# A nanobody against a START-like domain-containing protein from Cytophagales

Target: MSKFEYNAEYEIRAAVKMVYPYIASPQGLEEWFADRVEVLNEKFLNIHWDNEQHMTKIVSQRNNSMIRFQFVESMDEAKTKAQKKDNNFLELKLNYSELTDTTYLLITDYSEMNDEEVLKELWDGLVETLREKLGA

Starting nanobody, numbered sequentially along the chain: QVQLQESGGGSVQAGGSLRLSCVASGSIFFLLRMDWYRQAPGKQRELVAGIFGTSSTKYGDFVKGRFTISRDNAKNTVYLQMDSLKPEDTAVYYCAAILFWPGRSPKQYWGHGTQVTVSS

A model of the two together, with the target as the first chain:
């Protein structure tokens, strides 16, 4: 099945240090992104949407900068370094512009979903909730 | 788990009208897409109408303006107004909800269906 990389950029009128916990902590993600985020261990999270659970591995993270979640079927799948899969992933990244005094949230949504109109509506809605929680 | 309940089916004479309803229940109150499908005996299930967001609609070619899909987000309900019905429209009509999540393939949920029978 073909994969599609969707990218979008959003202005967030809040300091990077205020935004980062919302994209990189279970409690923060529960405010705007997911119904519930269950911690399995230091690198694995179950993200719950609509009573469905979706296991992810944190494959990259830099404080106050970015986090990338890779969707996996199980922890056993993630233990095999020799396994070469084109897994779905989400990346949330923060850039600060001194020129505009503004934080930008860059999202990468990598999956089989290739309908850009749907993806835009989905992410616009999520980010609007994020802005409301931040007062931005 | 989204649960879907159809209603409004029944028997009608050719040229008549019916209005189908589908109520969605579960932890979600706004779905990005809701569809109606139909399946006649011995045939494959086919798209009748779909509604995405508030106003983006699409229809199967055979509809030719006879059916109208709409939704009431306050009631989590989608409707199919079926006018100028023909015997060829006789089928079980199914409601489907299509959920979209970040980073995932869409997931489709089905109702149990409601029978529409059009007499000549």
């Amino acid at each position: 099945m073909s994969k599609f990389e969707y990218n979008a950029e959003y202005e967030i009128r809040a300091a990077v240090k205020m935004v980062y916990p919302y994209i990189a902590s279970p409690q923060g993600l529960e405010e705007w992104f997911a119904d519930r985020v269950e911690v399995l261990n230091e690198k694995f999270l179950n993200i719950h949407w609509d009573n469905e659970q979706h296991m992810t591995k944190i494959v990259s993270q830099r404080n106050n900068s970015m986090i990338r979640f890779q969707f996996v079927e199980s922890m056993d799948e993630a233990k095999t370094k020799a396994q070469k899969k084109d897994n779905n992933f989400l990346e949330l990244k923060l850039n600060y512009s001194e020129l505009t005094d503004t934080t930008y949230l860059l999202i990468t949504d990598y999956s089989e979903m290739n309908d850009e109109e749907v993806l835009k509506e989905l992410w616009d809605g999520l980010v609007e909730t994020l802005r409301e929680k931040l007062g931005a | 788990q989204v649960q879907l309940q159809e209603s409004g089916g029944g028997s009608v004479q050719a040229g008549g009208s019916l209005r189908l309803s589908c109520v969605a229940s579960g932890s979600i109150f706004f779905l990005l897409r809701m569809d109606w499908y139909r399946q006649a005996p011995g045939k494959q299930r086919e798209l009748v109408a779909g509604i995405f967001g508030t106003s983006s609609t699409k229809y199967g070619d055979f509809v030719k303006g006879r059916f109208t899909i709409s939704r009431d987000n306050a009631k989590n309900t989608v409707y199919l107004q079926m006018d100028s019905l023909k015997p060829e429209d006789t089928a079980v009509y199914y409601c489907a909800a299509i959920l979209f999540w970040p980073g995932r393939s869409p997931k489709q949920y089905w109702g149990h269906g409601t029978q529409v029978t059009v007499s000549s």

Every structure and outcome here comes from computer prediction, and none has been confirmed by experiment.

## The CDR loops

What do the binder substitutions S27D, F100L and R104I do to the starting design?

Result: The variant is disfavored by the calculation. In CDR3, L100 keeps target M113 and V118 and adds L122, while I104 lies against target W49, H54 and F71 but cannot make arginine's hydrogen bond to H54. D27 in CDR1 puts a negative charge near target D50. Either polar change could contribute, but neither is isolated.

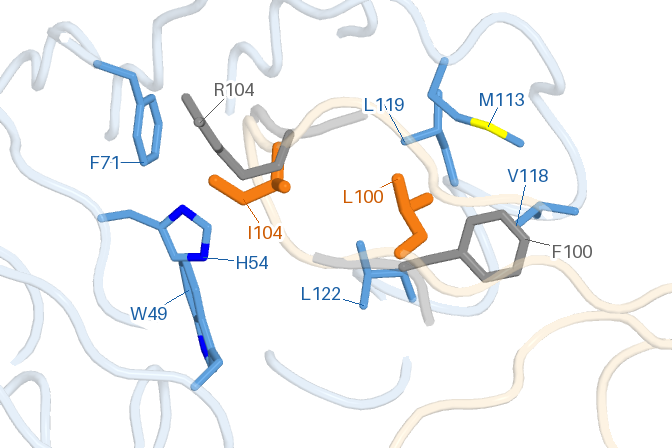
Binder R104I and F100L near target W49, H54, F71, M113 and V118, with old side chains gray, new ones orange and target residues blue. Throughout, dashed lines are the polar contacts of just the one model drawn; a bond that most other predictions lack is treated as absent in the text.

How does the starting design respond to L99Y, W101L and G103L, all in CDR3?

Result: Predicted affinity falls sharply, and the model cannot place the binder reliably. In the parent, L99 touches target D50, W101 covers W49, D50, E52 and H54, and the G103 backbone hydrogen-bonds to N88 and D109. Crowding at 103 is one possible cause.

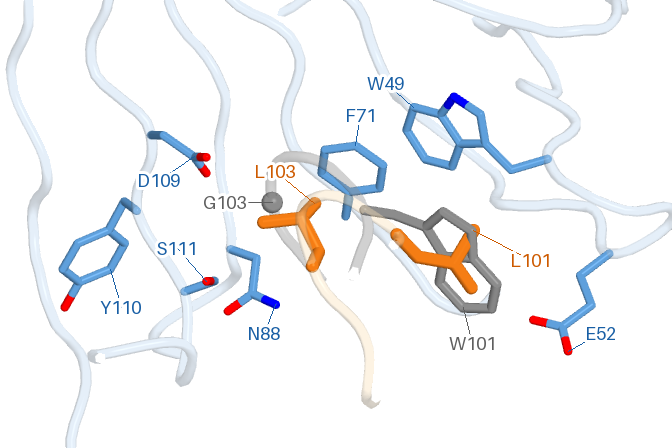
Binder G103L and W101L near target W49, E52, N88 and D109.

What about L32Y, F52W and G103W, one in each CDR?

Result: A large predicted loss, with no dependable pose. The parent's L32 meets target L122, and its F52 rests on the helix at E117, V118 and E121. All three replacements are bulkier and may not fit, though their effects cannot be separated.

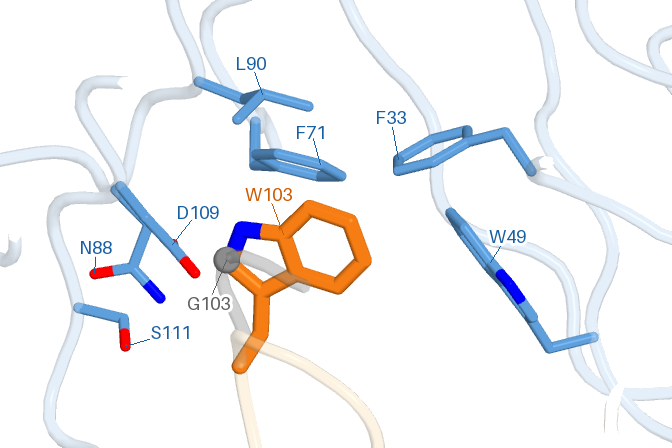
Binder G103W near target F71, N88, L90 and D109.

How does S27V with I28R and R104S compare?

Result: The prediction is essentially unchanged, and the starting design stays the parent. V27 and R28 turn glancing contacts with target D50 into packing, a backbone hydrogen bond and a salt bridge. S104 still hydrogen-bonds to target H54 and touches F71, but binder P106 leaves target M113. Gains and losses may cancel.

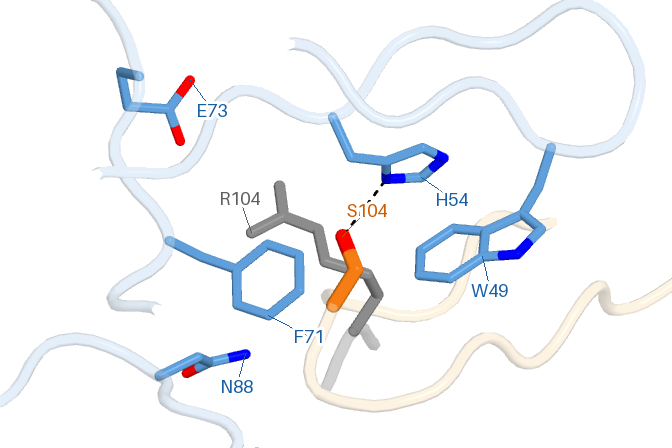
Binder R104S near target H54 and F71.

What follows from I28N, W101L and K107Y?

Result: The variant comes out behind in the prediction. Of tryptophan's four target partners, L101 keeps only W49. Y107 gives up lysine's salt bridge with target E52, and N28 finds no lasting partner. Binder Y109 also loses its bond to E52, so this acidic patch is plausibly left short of partners.

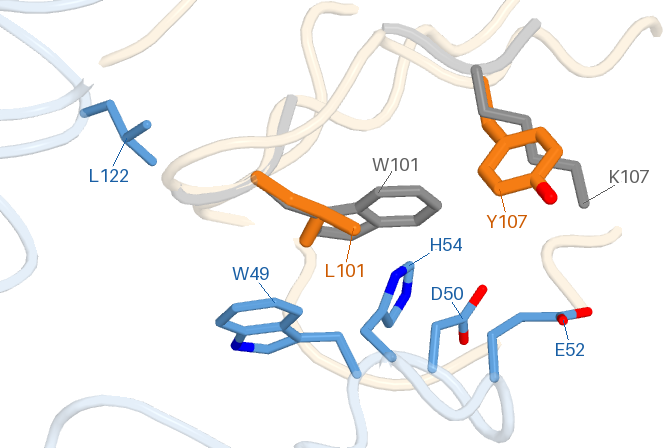
Binder W101L and K107Y near target W49, D50, E52 and H54.

## The tip of CDR3

What does G103S do alone?

Result: It is predicted to strengthen binding, and this variant becomes the parent. Serine keeps glycine's backbone bonds to target N88 and D109. It adds a side-chain hydrogen bond to D109, contact with F71 and a backbone-to-backbone bond with E112. A small hydroxyl side chain seems to satisfy the aspartate without crowding the loop.

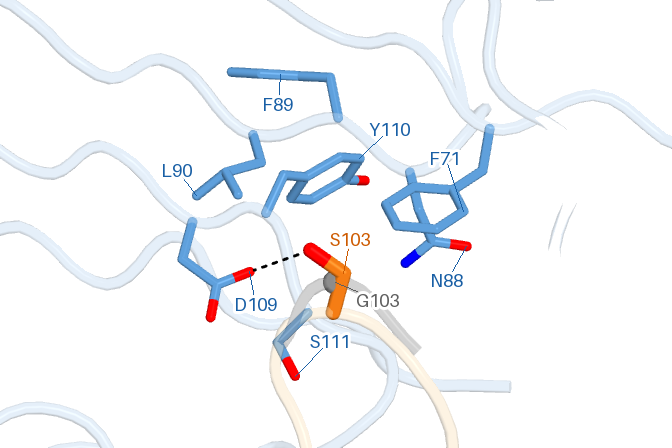
Binder G103S near target F71, N88 and D109.

With S103 in place, what is the effect of R104Q?

Result: Predicted affinity falls. In this parent, R104 lies on target H54 and F71 and forms a salt bridge with E112. Glutamine keeps the packing, adds W49 and hydrogen-bonds to H54, but has no charge. The lost bridge is a likely cause; the starting design lacked it, which may be why S104 was tolerated there.

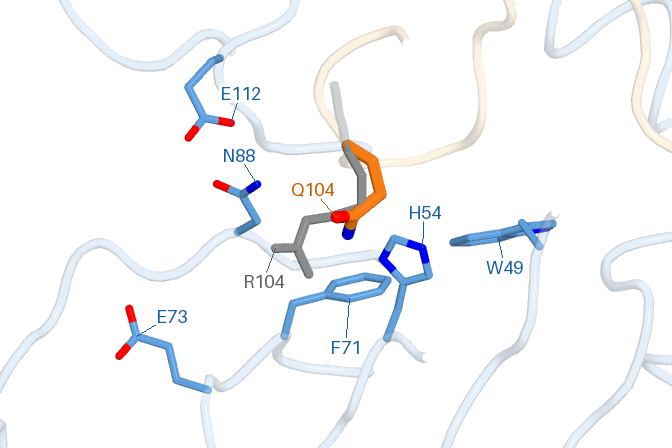
Binder R104Q near target W49, H54, F71 and E112.

How do L99I, S103I and P106T fare together?

Result: They are strongly disfavored by the calculation, which settles on no trustworthy pose. The parent's L99 touches target D50 and its P106 touches M113. Isoleucine at 103 replaces the hydroxyl that bonds to target D109 with branched bulk, a plausible but unisolated cause.

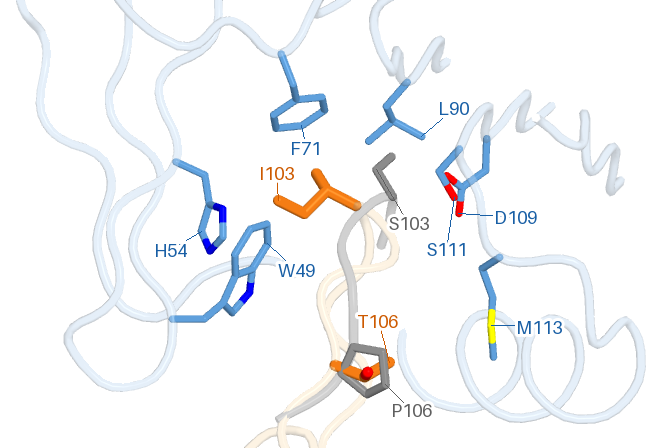
Binder S103I and P106T near target F71, D109 and M113.

What happens with S103R alone?

Result: A large predicted loss, and the binder's placement becomes uncertain. Arginine could in principle pair with target D109, but it is far longer than serine. Together with the leucine, tryptophan and isoleucine variants, this suggests that the site has little room, whatever the charge.

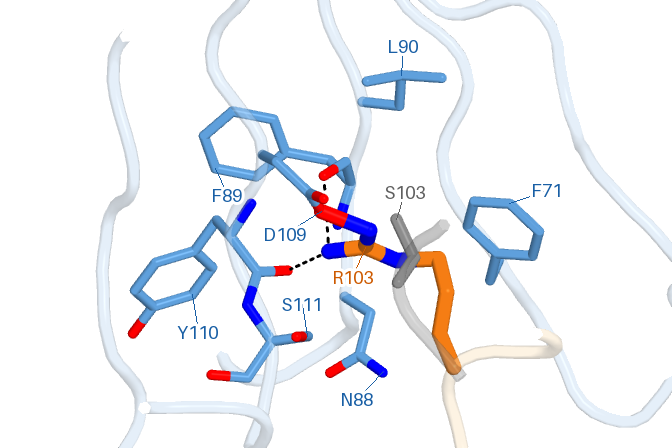
Binder S103R near target F71, N88, L90 and D109.

One position earlier, what does P102M do?

Result: It is predicted to weaken binding. Proline nests among target F33, W49, L122, W123 and L126. Methionine keeps the first two but trades the three helix residues for F71, L90 and a backbone bond to H54, and the pose moves. The compact ring probably both fits this hydrophobic pocket and holds the loop's shape.

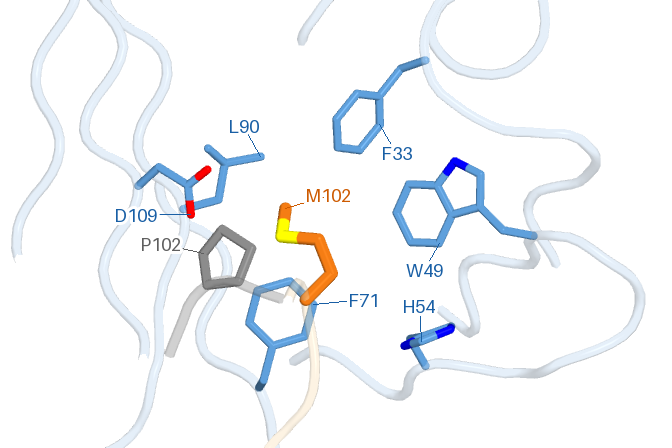
Binder P102M near target F33, W49, F71 and L90, with the old binder laid onto the new pose.

## The target's acidic patch and neighbouring helix

What comes of adding F30S, K58R and W101R to the G103S parent?

Result: The variant comes out ahead in the prediction and becomes the parent, with all three substitutions carried forward. W101 touched target W49 and D50; R101 keeps W49, forms a salt bridge with E52 and hydrogen-bonds to H54. In CDR1, S30 exchanges target W49 and L126 for G125. Position 58 in CDR2 has no stable contact before or after. Arginine's charge suits the acidic patch, but its share of the gain is unknown.

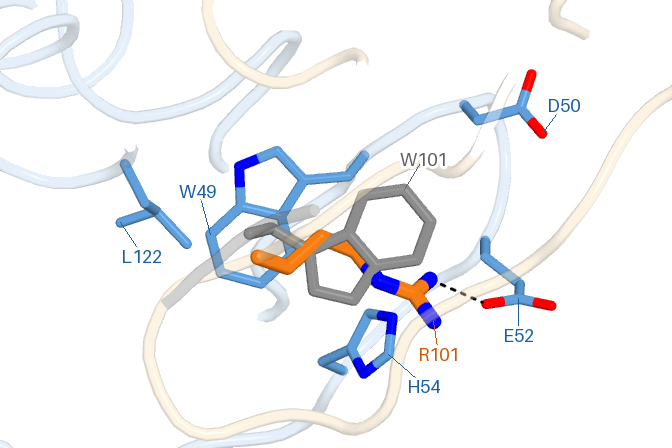
Binder W101R near target W49, D50, E52 and H54.

How does this parent take F100L alone?

Result: Predicted affinity drops. Phenylalanine spans target M113 and V118, whereas leucine here reaches only V118, and binder F52 also loses V118. Leucine did reach M113 in the earlier S27D, F100L, R104I variant, so the ring's advantage may be fuller coverage of this hydrophobic surface.

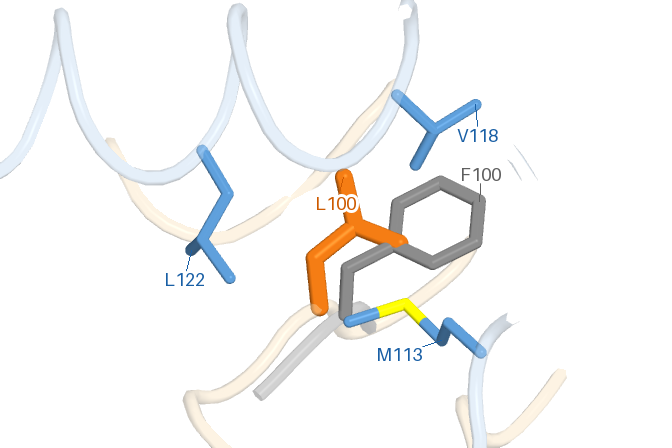
Binder F100L near target M113, V118 and L122.

In CDR2, what is the effect of F52A?

Result: The variant falls far behind in the prediction. Binder F52 covers V118, E121 and L122 on the target helix, while alanine only grazes E121. Binder S30 and L31 lose their helix contacts too, and a new salt bridge from binder R33 to target E121 does not compensate. The ring appears to anchor this side of the interface.

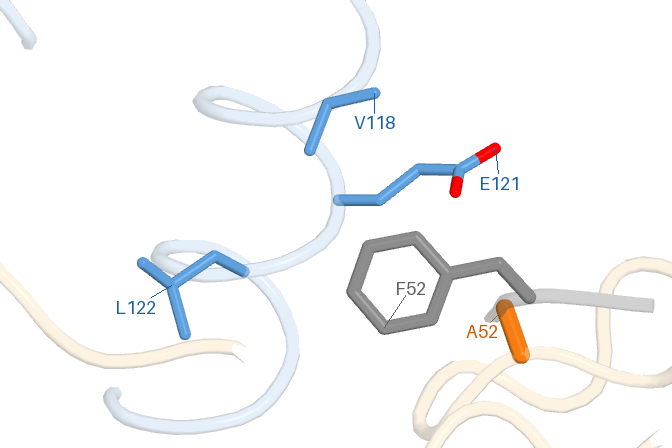
Binder F52A near target V118, E121 and L122.

What about G53V, R101W and Y109R?

Result: A predicted loss. W101 touches target W49 and H54 but lacks arginine's salt bridge and hydrogen bond. Binder R109 replaces tyrosine's hydrogen bond and packing at target D50 with salt bridges to D50 and E52, while V53 loses glycine's faint contact with target E121. The result fits a preference for R101 without isolating it, and shows that extra salt bridges need not improve a design.

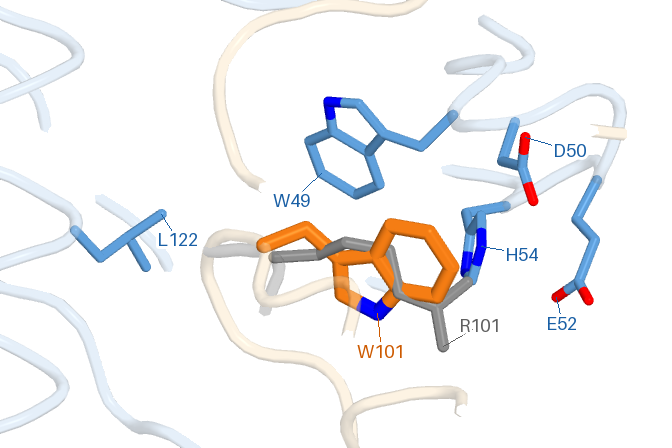
Binder R101W near target W49, E52 and H54.

## CDR1 and CDR3 contacts

What does I28T do in CDR1?

Result: It is disfavored by the calculation. In this parent, I28 rests against target A34 and its backbone hydrogen-bonds to D35. The smaller, more polar threonine only brushes D35. Binder S30 and L31 also lose contacts with the target helix, suggesting that isoleucine helps seat CDR1 in this pose.

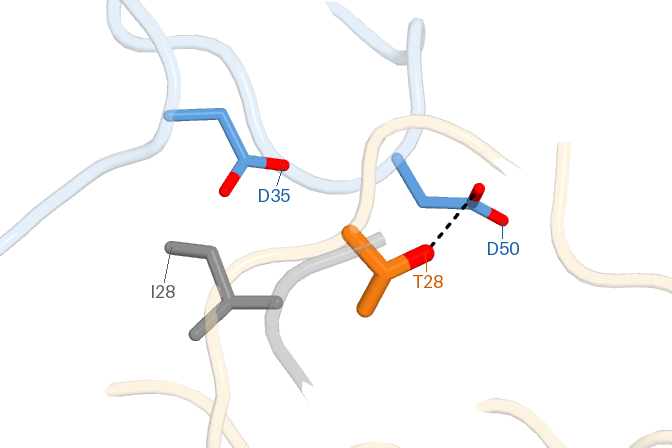
Binder I28T near target D35 and D50, with the old binder laid onto the new pose.

How do F29R, F100Y and R104Q perform together?

Result: They are predicted to weaken binding. F29 has no persistent contact, whereas R29 bonds to the target's A34 backbone and forms a salt bridge with D35. Y100 keeps target M113 and V118. Q104 again gains W49 and a bond to H54, but forfeits salt bridges with target E73 and E112, and the binder shifts. The earlier loss from R104Q alone makes it a likely contributor.

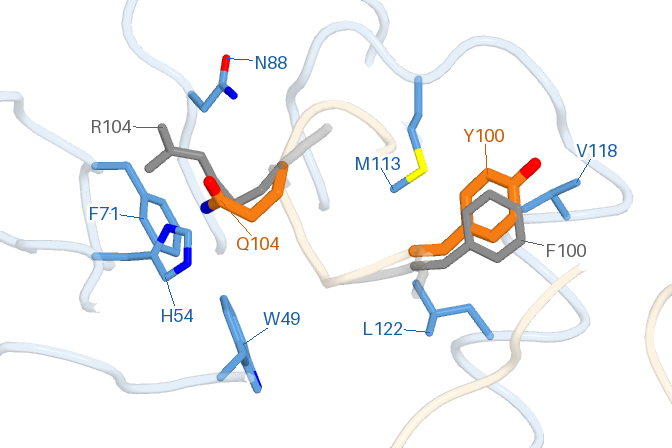
Binder R104Q and F100Y near target W49, H54, F71, M113 and V118.

What is the effect of S103T?

Result: Predicted affinity falls. Threonine keeps the F71 contact and the backbone bonds to target D109 and E112, and it touches N88. However, the side-chain bond to D109 disappears, as does binder R104's salt bridge with target E73. The extra methyl group may turn the hydroxyl away in this tight site.

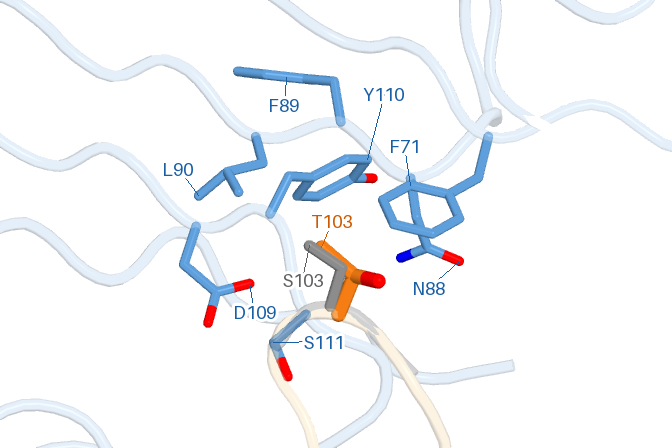
Binder S103T near target F71, N88 and D109.

## What this target wants from a binder

The best design carries F30S, K58R, W101R and G103S. It comes out far ahead of the start in the prediction, with a confidently modelled interface.

Its sequence: QVQLQESGGGSVQAGGSLRLSCVASGSIFSLLRMDWYRQAPGKQRELVAGIFGTSSTRYGDFVKGRFTISRDNAKNTVYLQMDSLKPEDTAVYYCAAILFRPSRSPKQYWGHGTQVTVSS

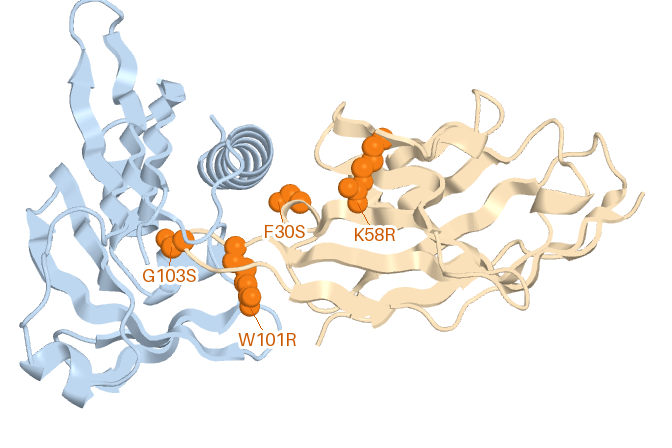
The whole final complex, with the target pale blue, the binder pale orange and side chains that differ from the start as orange spheres.

The predictions favor a CDR3 with compact residues at its tip: P102 in the pocket formed by target F33, W49, L122, W123 and L126, and S103 hydrogen-bonded to target D109. They favor positive charge on either side, with R104 reaching target E73 and E112, and R101 and K107 reaching E52, although the evidence for the latter two comes only from combined substitutions.

On the target's helix and nearby M113, they favor phenylalanine at binder positions 52 and 100. In CDR1, they favor the hydrophobic I28 against target A34 over threonine.

The changes to avoid, by these predictions, are anything larger than serine at binder position 103, methionine in place of P102, smaller side chains at 52 or 100, and loss of the R104 charge once its salt bridges have formed.